# Minibinder mutants against an Aquincola RelE/ParE family toxin

The target was a type II toxin-antitoxin system RelE/ParE family toxin from Aquincola.

Target sequence: MSAAARARVTATPGFARRLAEARQFMAQQDAESAPRRWARLQAQVQAVRGRLASYPAMGRPARAMDSTSVHTQAMRDALSALLASLGLHGLREVVIGRYVLLYAHDDARVVLLSLRHERQLSFRLS

Starting binder: MKAKEEVERKWKKFEKAFEEIERIVKENGTVDLDDYEKLFDAFYDVLSAISKSSGKDGRKEAYEELYRDLLRRFDEMIERAAR

Backbone model:
């Protein structure tokens, strides 16, 4: 009963860049607390990676594709093209602490695409 | 002098690890998250070495300038991999 298939979780370079930017921003805000806040974010990303491997569809449908969102049509087109290039159909987001993580998936794969702070209005893909 | 050599040595290790990730991204479009975590750890080692050097001689402006330069180089490397 516990032998459910686990999805493979990978990430794009764009996701890696968003993580680096978050670390930089934490250091700029308060250098003393930044190492602790960075370690917390890394732990949260690792935890959600484990959950996504078991439950790829656990996130909510991405707001970026919603016509009422602040994201532009150019962004929606770029997301569609990226999903097609990855061979994936699902696009979802999940909250981790003060951040929102955007990912693409099917039943076997999860690809982390971007990360934004809750105060940011939109995701960046590159 | 020794501190600058240590920073450069750690940076070279980071660059080598990053080149391997670039190769994987070019082939597969993505990499395992664990590999990015290792890369970030290597980068953090560089920043830690810079911080130790800055604390010893009190040159905060020089530390901040080097820090910004390394982040810019990291960003350029990530952008290159995304192409």
């Amino acid at each position: 009963m516990s032998a459910a298939a686990r999805a493979r979780v990978t990430a794009t370079p764009g996701f890696a860049r968003r993580l680096a930017e978050a670390r930089q921003f934490m250091a700029q805000q308060d250098a003393e607390s930044a190492p602790r806040r960075w370690a917390r974010l890394q732990a949260q990303v690792q935890a959600v990676r484990g959950r996504l491997a078991s439950y790829p569809a656990m996130g909510r449908p991405a707001r970026a594709m919603d016509s009422t969102s602040v994201h532009t049509q150019a962004m929606r087109d770029a997301l569609s093209a990226l999903l097609a290039s990855l061979g994936l159909h699902g696009l979802r987001e999940v909250v981790i602490g003060r951040y929102v993580l955007l990912y693409a998936h099917d039943d076997a794969r999860v690809v982390l695409l971007s990360l934004r702070h809750e105060r940011q209005l939109s995701f960046r893909l590159s | 002098m020794k501190a600058k050599e240590e920073v450069e040595r750690k940076w070279k290790k980071f660059e080598k690890a990053f080149e391997e990730i670039e190769r994987i991204v070019k082939e597969n479009g993505t990499v395992d998250l664990d590999d990015y975590e290792k890369l970030f750890d290597a980068f953090y080692d560089v920043l830690s070495a810079i911080s130790k050097s800055s604390g010893k001689d009190g040159r905060k402006e020089a530390y901040e300038e080097l820090y910004r330069d390394l982040l810019r180089r990291f960003d350029e490397m990530i952008e290159r991999a995304a192409r």

All structures and effects here were computed by comparing predicted complexes, and none was measured.

## The binder's helical core

L33→I + Y36→H + F40→M in the binder was expected to lower affinity for the target. Neither the starting design nor this mutant could be placed reliably on the toxin, so no contacts explained the difference. The start remained the working design.

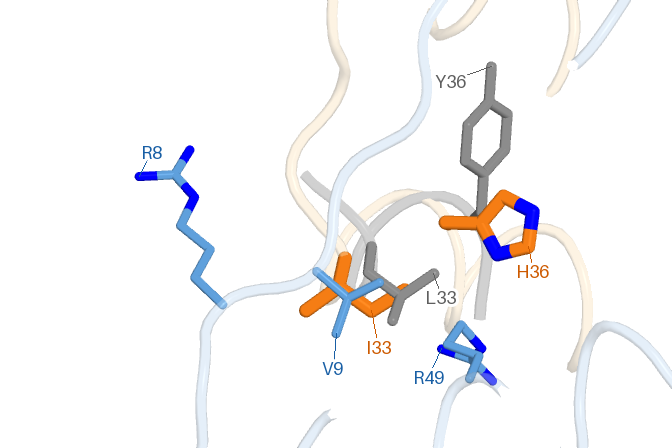
L33→I and Y36→H near target R8, V9 and R49, with the old binder laid onto the new pose (old side chains gray, new ones orange, target residues blue). Each close-up shows one of several predicted models, with close polar atoms joined by dashes; the discussion ignores those that don't recur across predictions.

Taken together, I24→Q + Y44→F + L71→Y appeared to favor binding in the prediction, and the mutant became the working design. The binder now had a defined position. Its F44, in helix 2, lay against target R23 and W38, while its Y71, in helix 3, only grazed R23 and its Q24, in helix 1, made no lasting contact. Removing the hydroxyl at 44 may have suited a surface formed by tryptophan and the hydrocarbon part of arginine, but no single mutation could be credited.

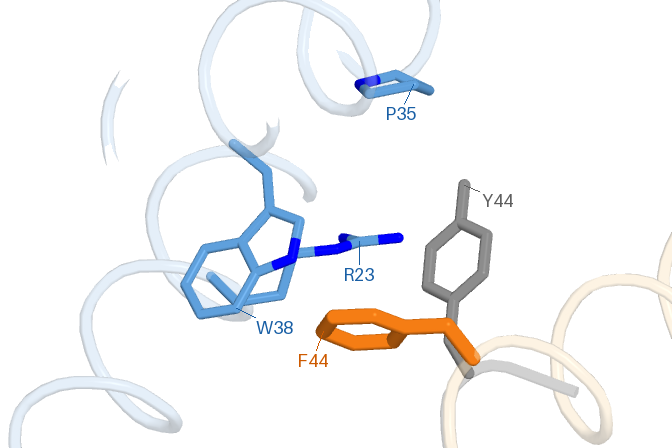
Y44→F beside target R23, P35 and W38.

Following F44→Q + I78→F, the modelled complex was much less stable and its arrangement became uncertain. Glutamine replaced the ring that had met target R23 and W38, and phenylalanine added bulk in helix 3, where I78 had touched target R17. Either could have been responsible.

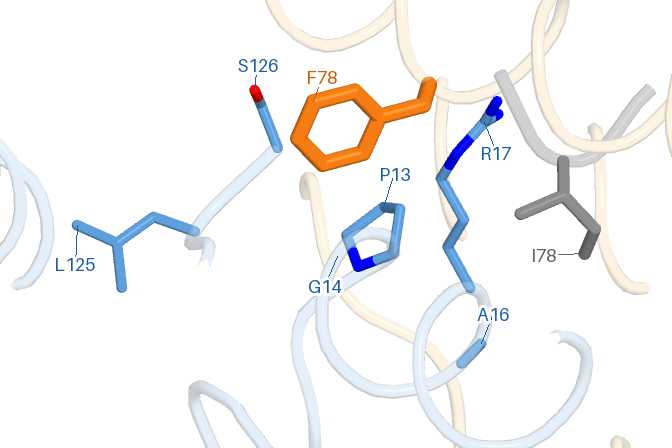
I78→F near target P13, G14, R17 and S126, with the mutant laid onto the earlier pose.

L33→F in the binder was expected to lower affinity sharply. L33, at the start of helix 2, had nestled against target V45, R49 and L112, and the mutant had no dependable placement. Both side chains are hydrophobic, so the likely problem was fitting a broad, rigid ring into a space that suited leucine.

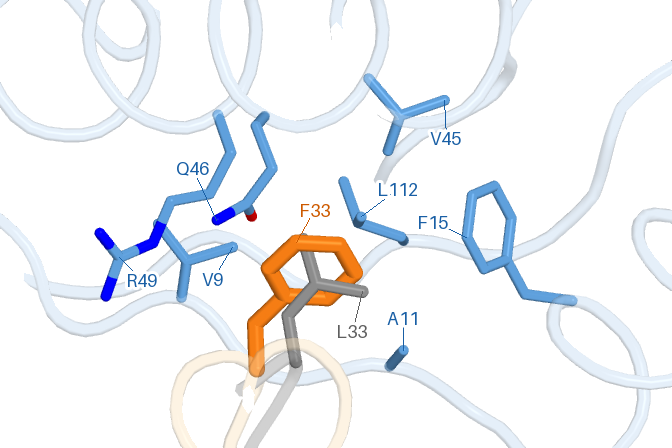
L33→F among target F15, V45, R49 and L112.

## The loop and helix 2

As a set, D32→H + E37→L + F40→V appeared to disfavor binding in the model. Binder D32, in the loop before helix 2, had formed a salt bridge with target R8, and E37 had hydrogen-bonded to target Q46. F40 had covered target A16, L19, A20 and W38. The mutant gave up both carboxylates and much of that nonpolar bulk, and it no longer docked convincingly.

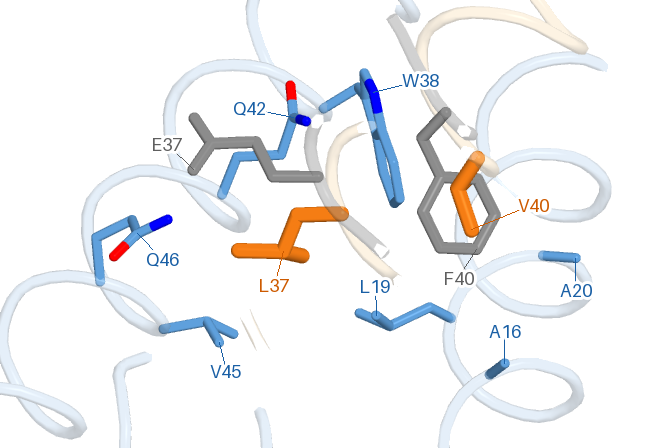
F40→V and E37→L near target L19, A20, W38 and Q46.

After T30→Y + Y36→D + F40→I, the predicted complex was far less stable, with no trustworthy pose. In the loop, binder T30 had hydrogen-bonded to target T10 and touched A11 and V111. Binder Y36 had rested on target A11, T12 and A16, with a hydrogen bond to the T12 backbone. A charged aspartate seemed a poor match for that largely nonpolar patch, though the larger residue at 30 and the smaller one at 40 may also have mattered.

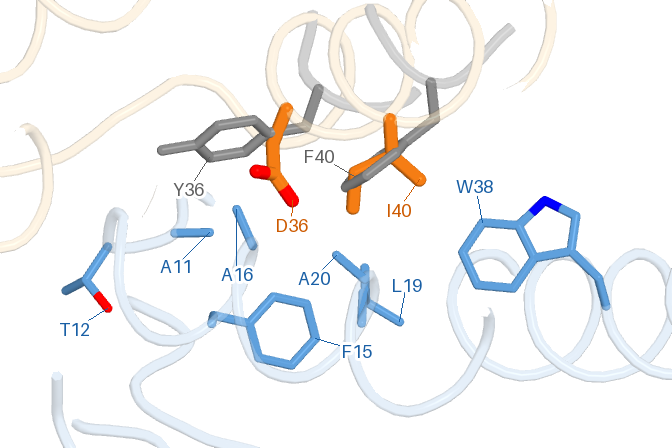
F40→I and Y36→D near target A11, T12, A16 and W38.

D32→N in the binder was expected to reduce affinity greatly, and the binder's position became unclear. Asparagine is about the size of aspartate but carries no charge, so it cannot form the salt bridge with target R8. This suggested that the charge itself was important.

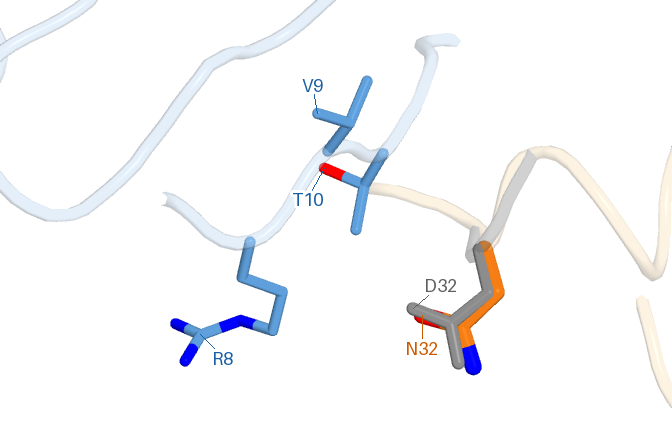
D32→N beside target R8, V9 and T10.

In combination, T30→M + E79→D appeared strongly unfavorable for predicted binding. Methionine lacked the hydroxyl that threonine could offer target T10. In helix 3, aspartate kept the charge of E79 but shortened its reach toward its salt-bridge partner, target R17. With no reliable structure for the mutant, the two effects could not be separated.

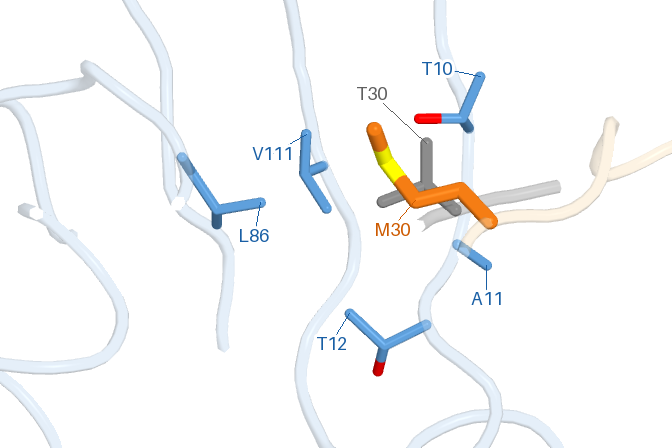
T30→M near target T10, A11 and V111.

With T30→R + E37→M, the computed complex was much less stable and poorly defined. A long, charged arginine replaced the compact threonine beside target A11 and V111, and methionine was ill suited to take over the hydrogen bond from E37 to target Q46.

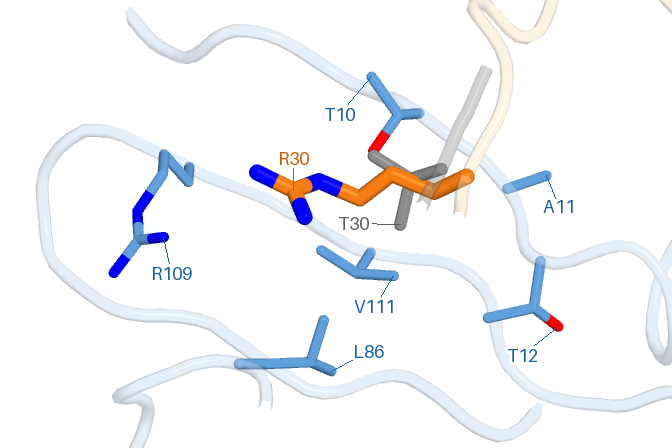
T30→R near target T10, A11, R109 and V111.

T30→I + D32→S + E37→K in the binder was expected to weaken affinity substantially, and no clear binding mode emerged. Isoleucine kept threonine's branched shape without its hydroxyl, serine removed the charge facing target R8, and lysine reversed the charge beside target Q46. Since D32→N alone had been so damaging, the change at 32 might have been enough.

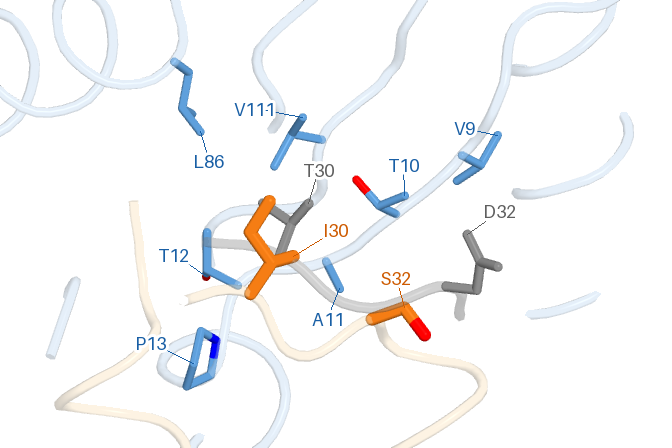
T30→I and D32→S near target T10, A11 and V111, with the mutant laid onto the earlier pose.

Taken on its own, F44→L appeared to disfavor binding strongly in the prediction, leaving the pose unresolved. Leucine is nonpolar but lacks the flat aromatic face that F44 had presented to target R23 and W38. Hydrophobicity alone therefore seemed insufficient here.

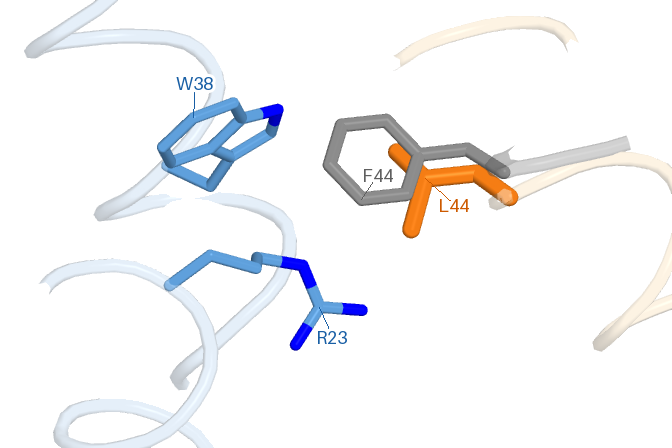
F44→L beside target R23 and W38, with the mutant laid onto the earlier pose.

Following T30→W + D34→Q, the modelled complex was far less stable and the binder could not be positioned with any certainty. Tryptophan brought a large ring to threonine's place near target T10 and V111. Glutamine removed the charge that binder D34, in helix 2, had used in a salt bridge with target R49. The pair did not reveal which change was costly.

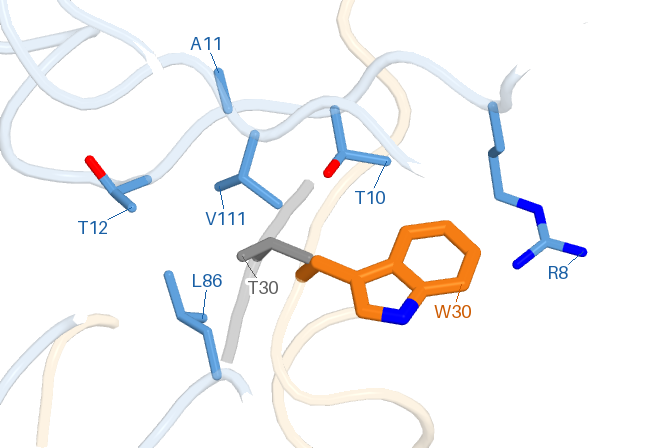
T30→W near target R8, T10, L86 and V111.

## Helices 2 and 3

F40→Y + A81→T in the binder was expected to lower affinity markedly, and the docking became ambiguous. Tyrosine added a hydroxyl to the ring that had sat among target A16, L19, A20 and W38, where a polar group might go unpartnered. Binder A81, in helix 3, had only brushed target P13. That made position 40 the likelier cause, though it was not tested alone.

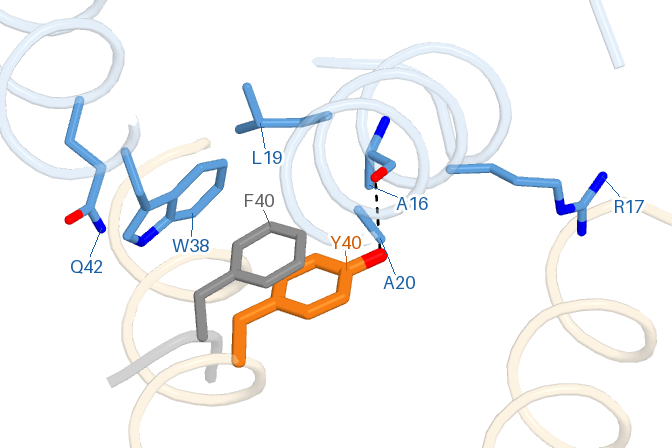
F40→Y among target A16, L19, A20 and W38.

Taken as a pair, D34→M + A82→S appeared to favor binding strongly in the model, and both mutations entered the working design. Neither new residue kept a steady hold on the target: the salt bridge from D34 to target R49 was gone, as was the contact from A82 to target P13.

The gains came elsewhere in helix 3. Binder Y67 reached target Q24, binder Y71 met target R17, and binder F74 moved from target A20 to A16. The helix may have settled into a better position, but the contacts did not show why or which mutation allowed it. The R49 salt bridge was evidently dispensable, which cast suspicion on T30→W in the earlier pair.

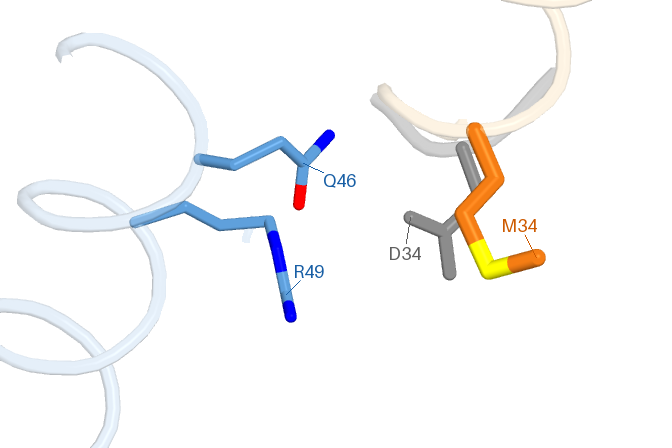
D34→M near target Q46 and R49.

After L33→I + Y71→E, the predicted complex was less stable. Binder I33 still touched target F15, R49 and L112 but missed V45, and binder T30 lost contact with target V111. Binder Y71 had stretched across target R17, A20, E21 and Q24, hydrogen-bonding to Q24. Glutamate gave up those contacts and put a negative charge close to target E21. Repulsion and a looser fit at 33 could both have contributed.

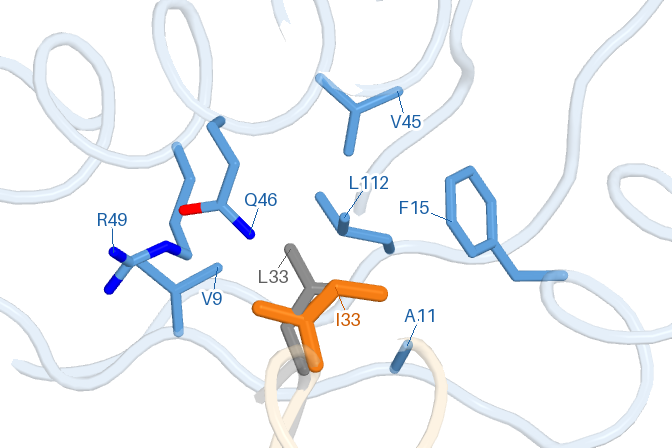
L33→I among target F15, V45, R49 and L112.

M77→F in the binder was expected to cut affinity sharply. M77, in helix 3, had leaned on target P13, whereas F77 made no consistent target contact. Binder E37 also lost its contact with target Q46. The rigid ring perhaps could not follow the path of the flexible methionine and disturbed the wider fit.

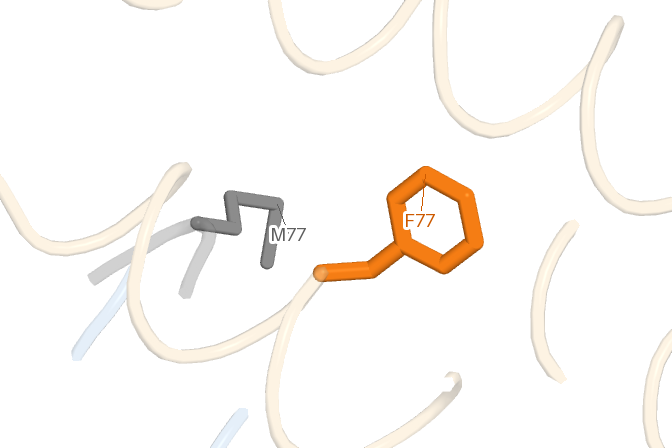
M77→F with the old binder laid onto the new pose and no target residue close enough to be drawn.

On its own, Y36→F appeared to favor binding in the prediction and was carried into the working design. The ring still lay on target A11, T12 and A16, although the hydrogen bond to the T12 backbone had gone. The ring thus seemed to be what mattered, and the bond may not have repaid the cost of taking a hydroxyl out of water.

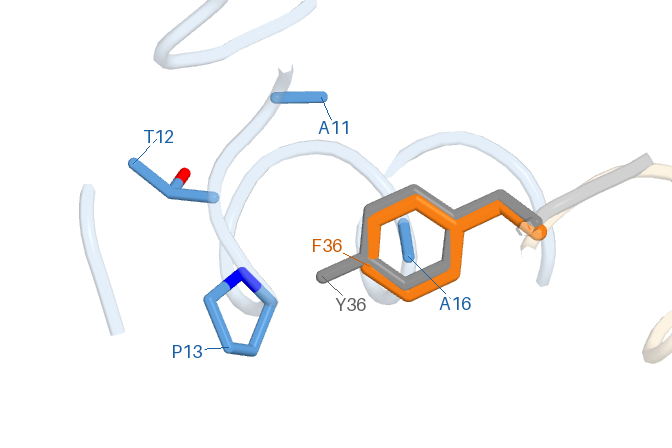
Y36→F beside target A11, T12, P13 and A16.

With K4→I + D75→N, the computed complex was much less stable and lost its well-defined geometry. Binder K4, in helix 1, had made no regular target contact, while binder D75, in helix 3, had lain against target R17 and formed a salt bridge with it. Losing that charge was the more direct explanation, though an effect of I4 on the binder's fold could not be excluded.

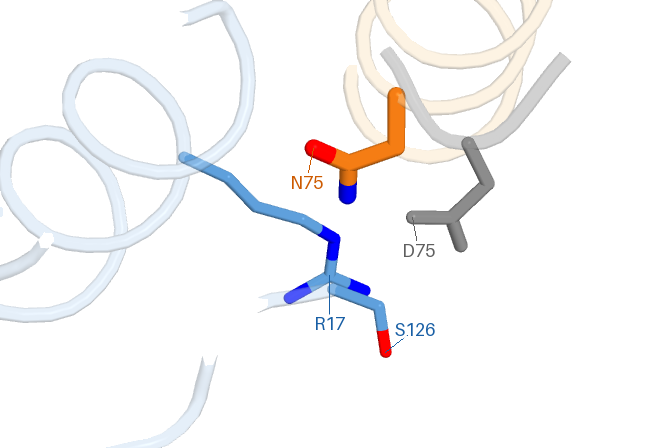
D75→N near target R17 and S126, with the mutant laid onto the earlier pose.

I78→R in the binder was expected to leave affinity about intact, and it was not adopted. I78 had touched target P13, G14 and S126. Arginine retained only the S126 contact, and binder L33 no longer reached target F15. The contacts did not explain why these losses cost so little.

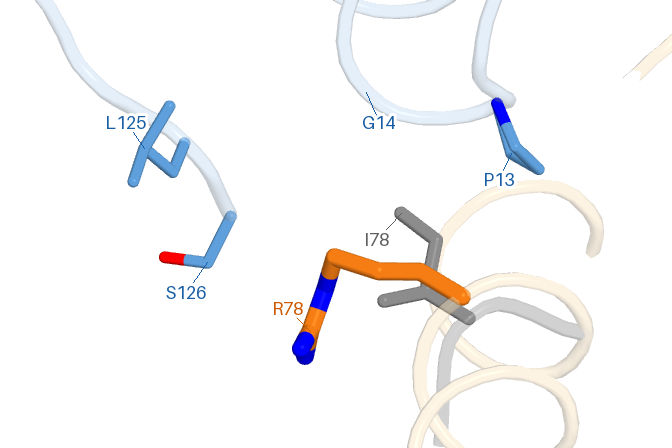
I78→R near target P13, G14, L125 and S126.

## What the target wants from a binder

The best design overall carried I24→Q + D34→M + Y36→F + Y44→F + L71→Y + A82→S. It had a well-defined modelled interface and was predicted to bind far better than the start.

Final binder: MKAKEEVERKWKKFEKAFEEIERQVKENGTVDLMDFEKLFDAFFDVLSAISKSSGKDGRKEAYEELYRDLYRRFDEMIERASR

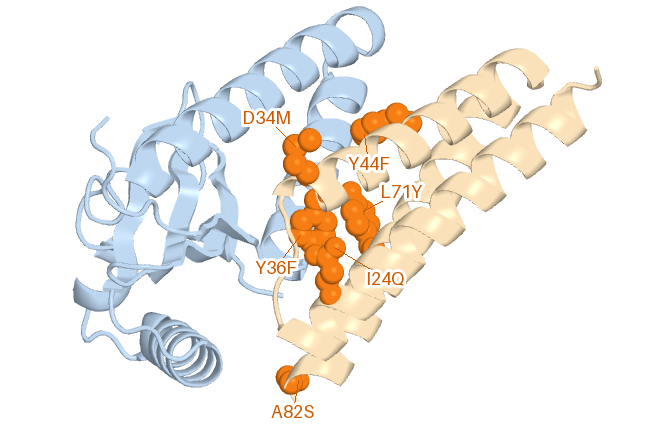
The whole final complex, with the target pale blue, the binder pale orange and side chains that differ from the start as orange spheres.

The predictions favored a nonpolar face on binder helix 2: L33 against target A11, F15, R49 and L112; F36 against A11, T12 and A16; F40 against A16, L19, A20 and W38; and F44 against R23 and W38. Shape mattered, since single mutations favored leucine over phenylalanine at 33, phenylalanine over leucine at 44, and phenylalanine over tyrosine at 36. Every mutant that replaced F40 fared worse, though each also carried other mutations.

In the loop, the predictions favored small, polar T30 beside target T10, again judged only from combined mutations, with the backbone of binder V31 hydrogen-bonded to that of target A11. They also favored aspartate over asparagine at 32, although its salt bridge to target R8 was not among the final design's contacts. An acid at 34 was unnecessary.

On helix 3, the favored design set aromatic Y67, Y71 and F74 along the target helix from A16 to Q24, with acidic D75 paired with target R17. Binder M77 and I78, together with V25 from helix 1, met target P13, and position 78 also tolerated arginine. The predictions argued against phenylalanine at 77 and, less directly, against neutralizing D75 or placing an acid at 71 near target E21.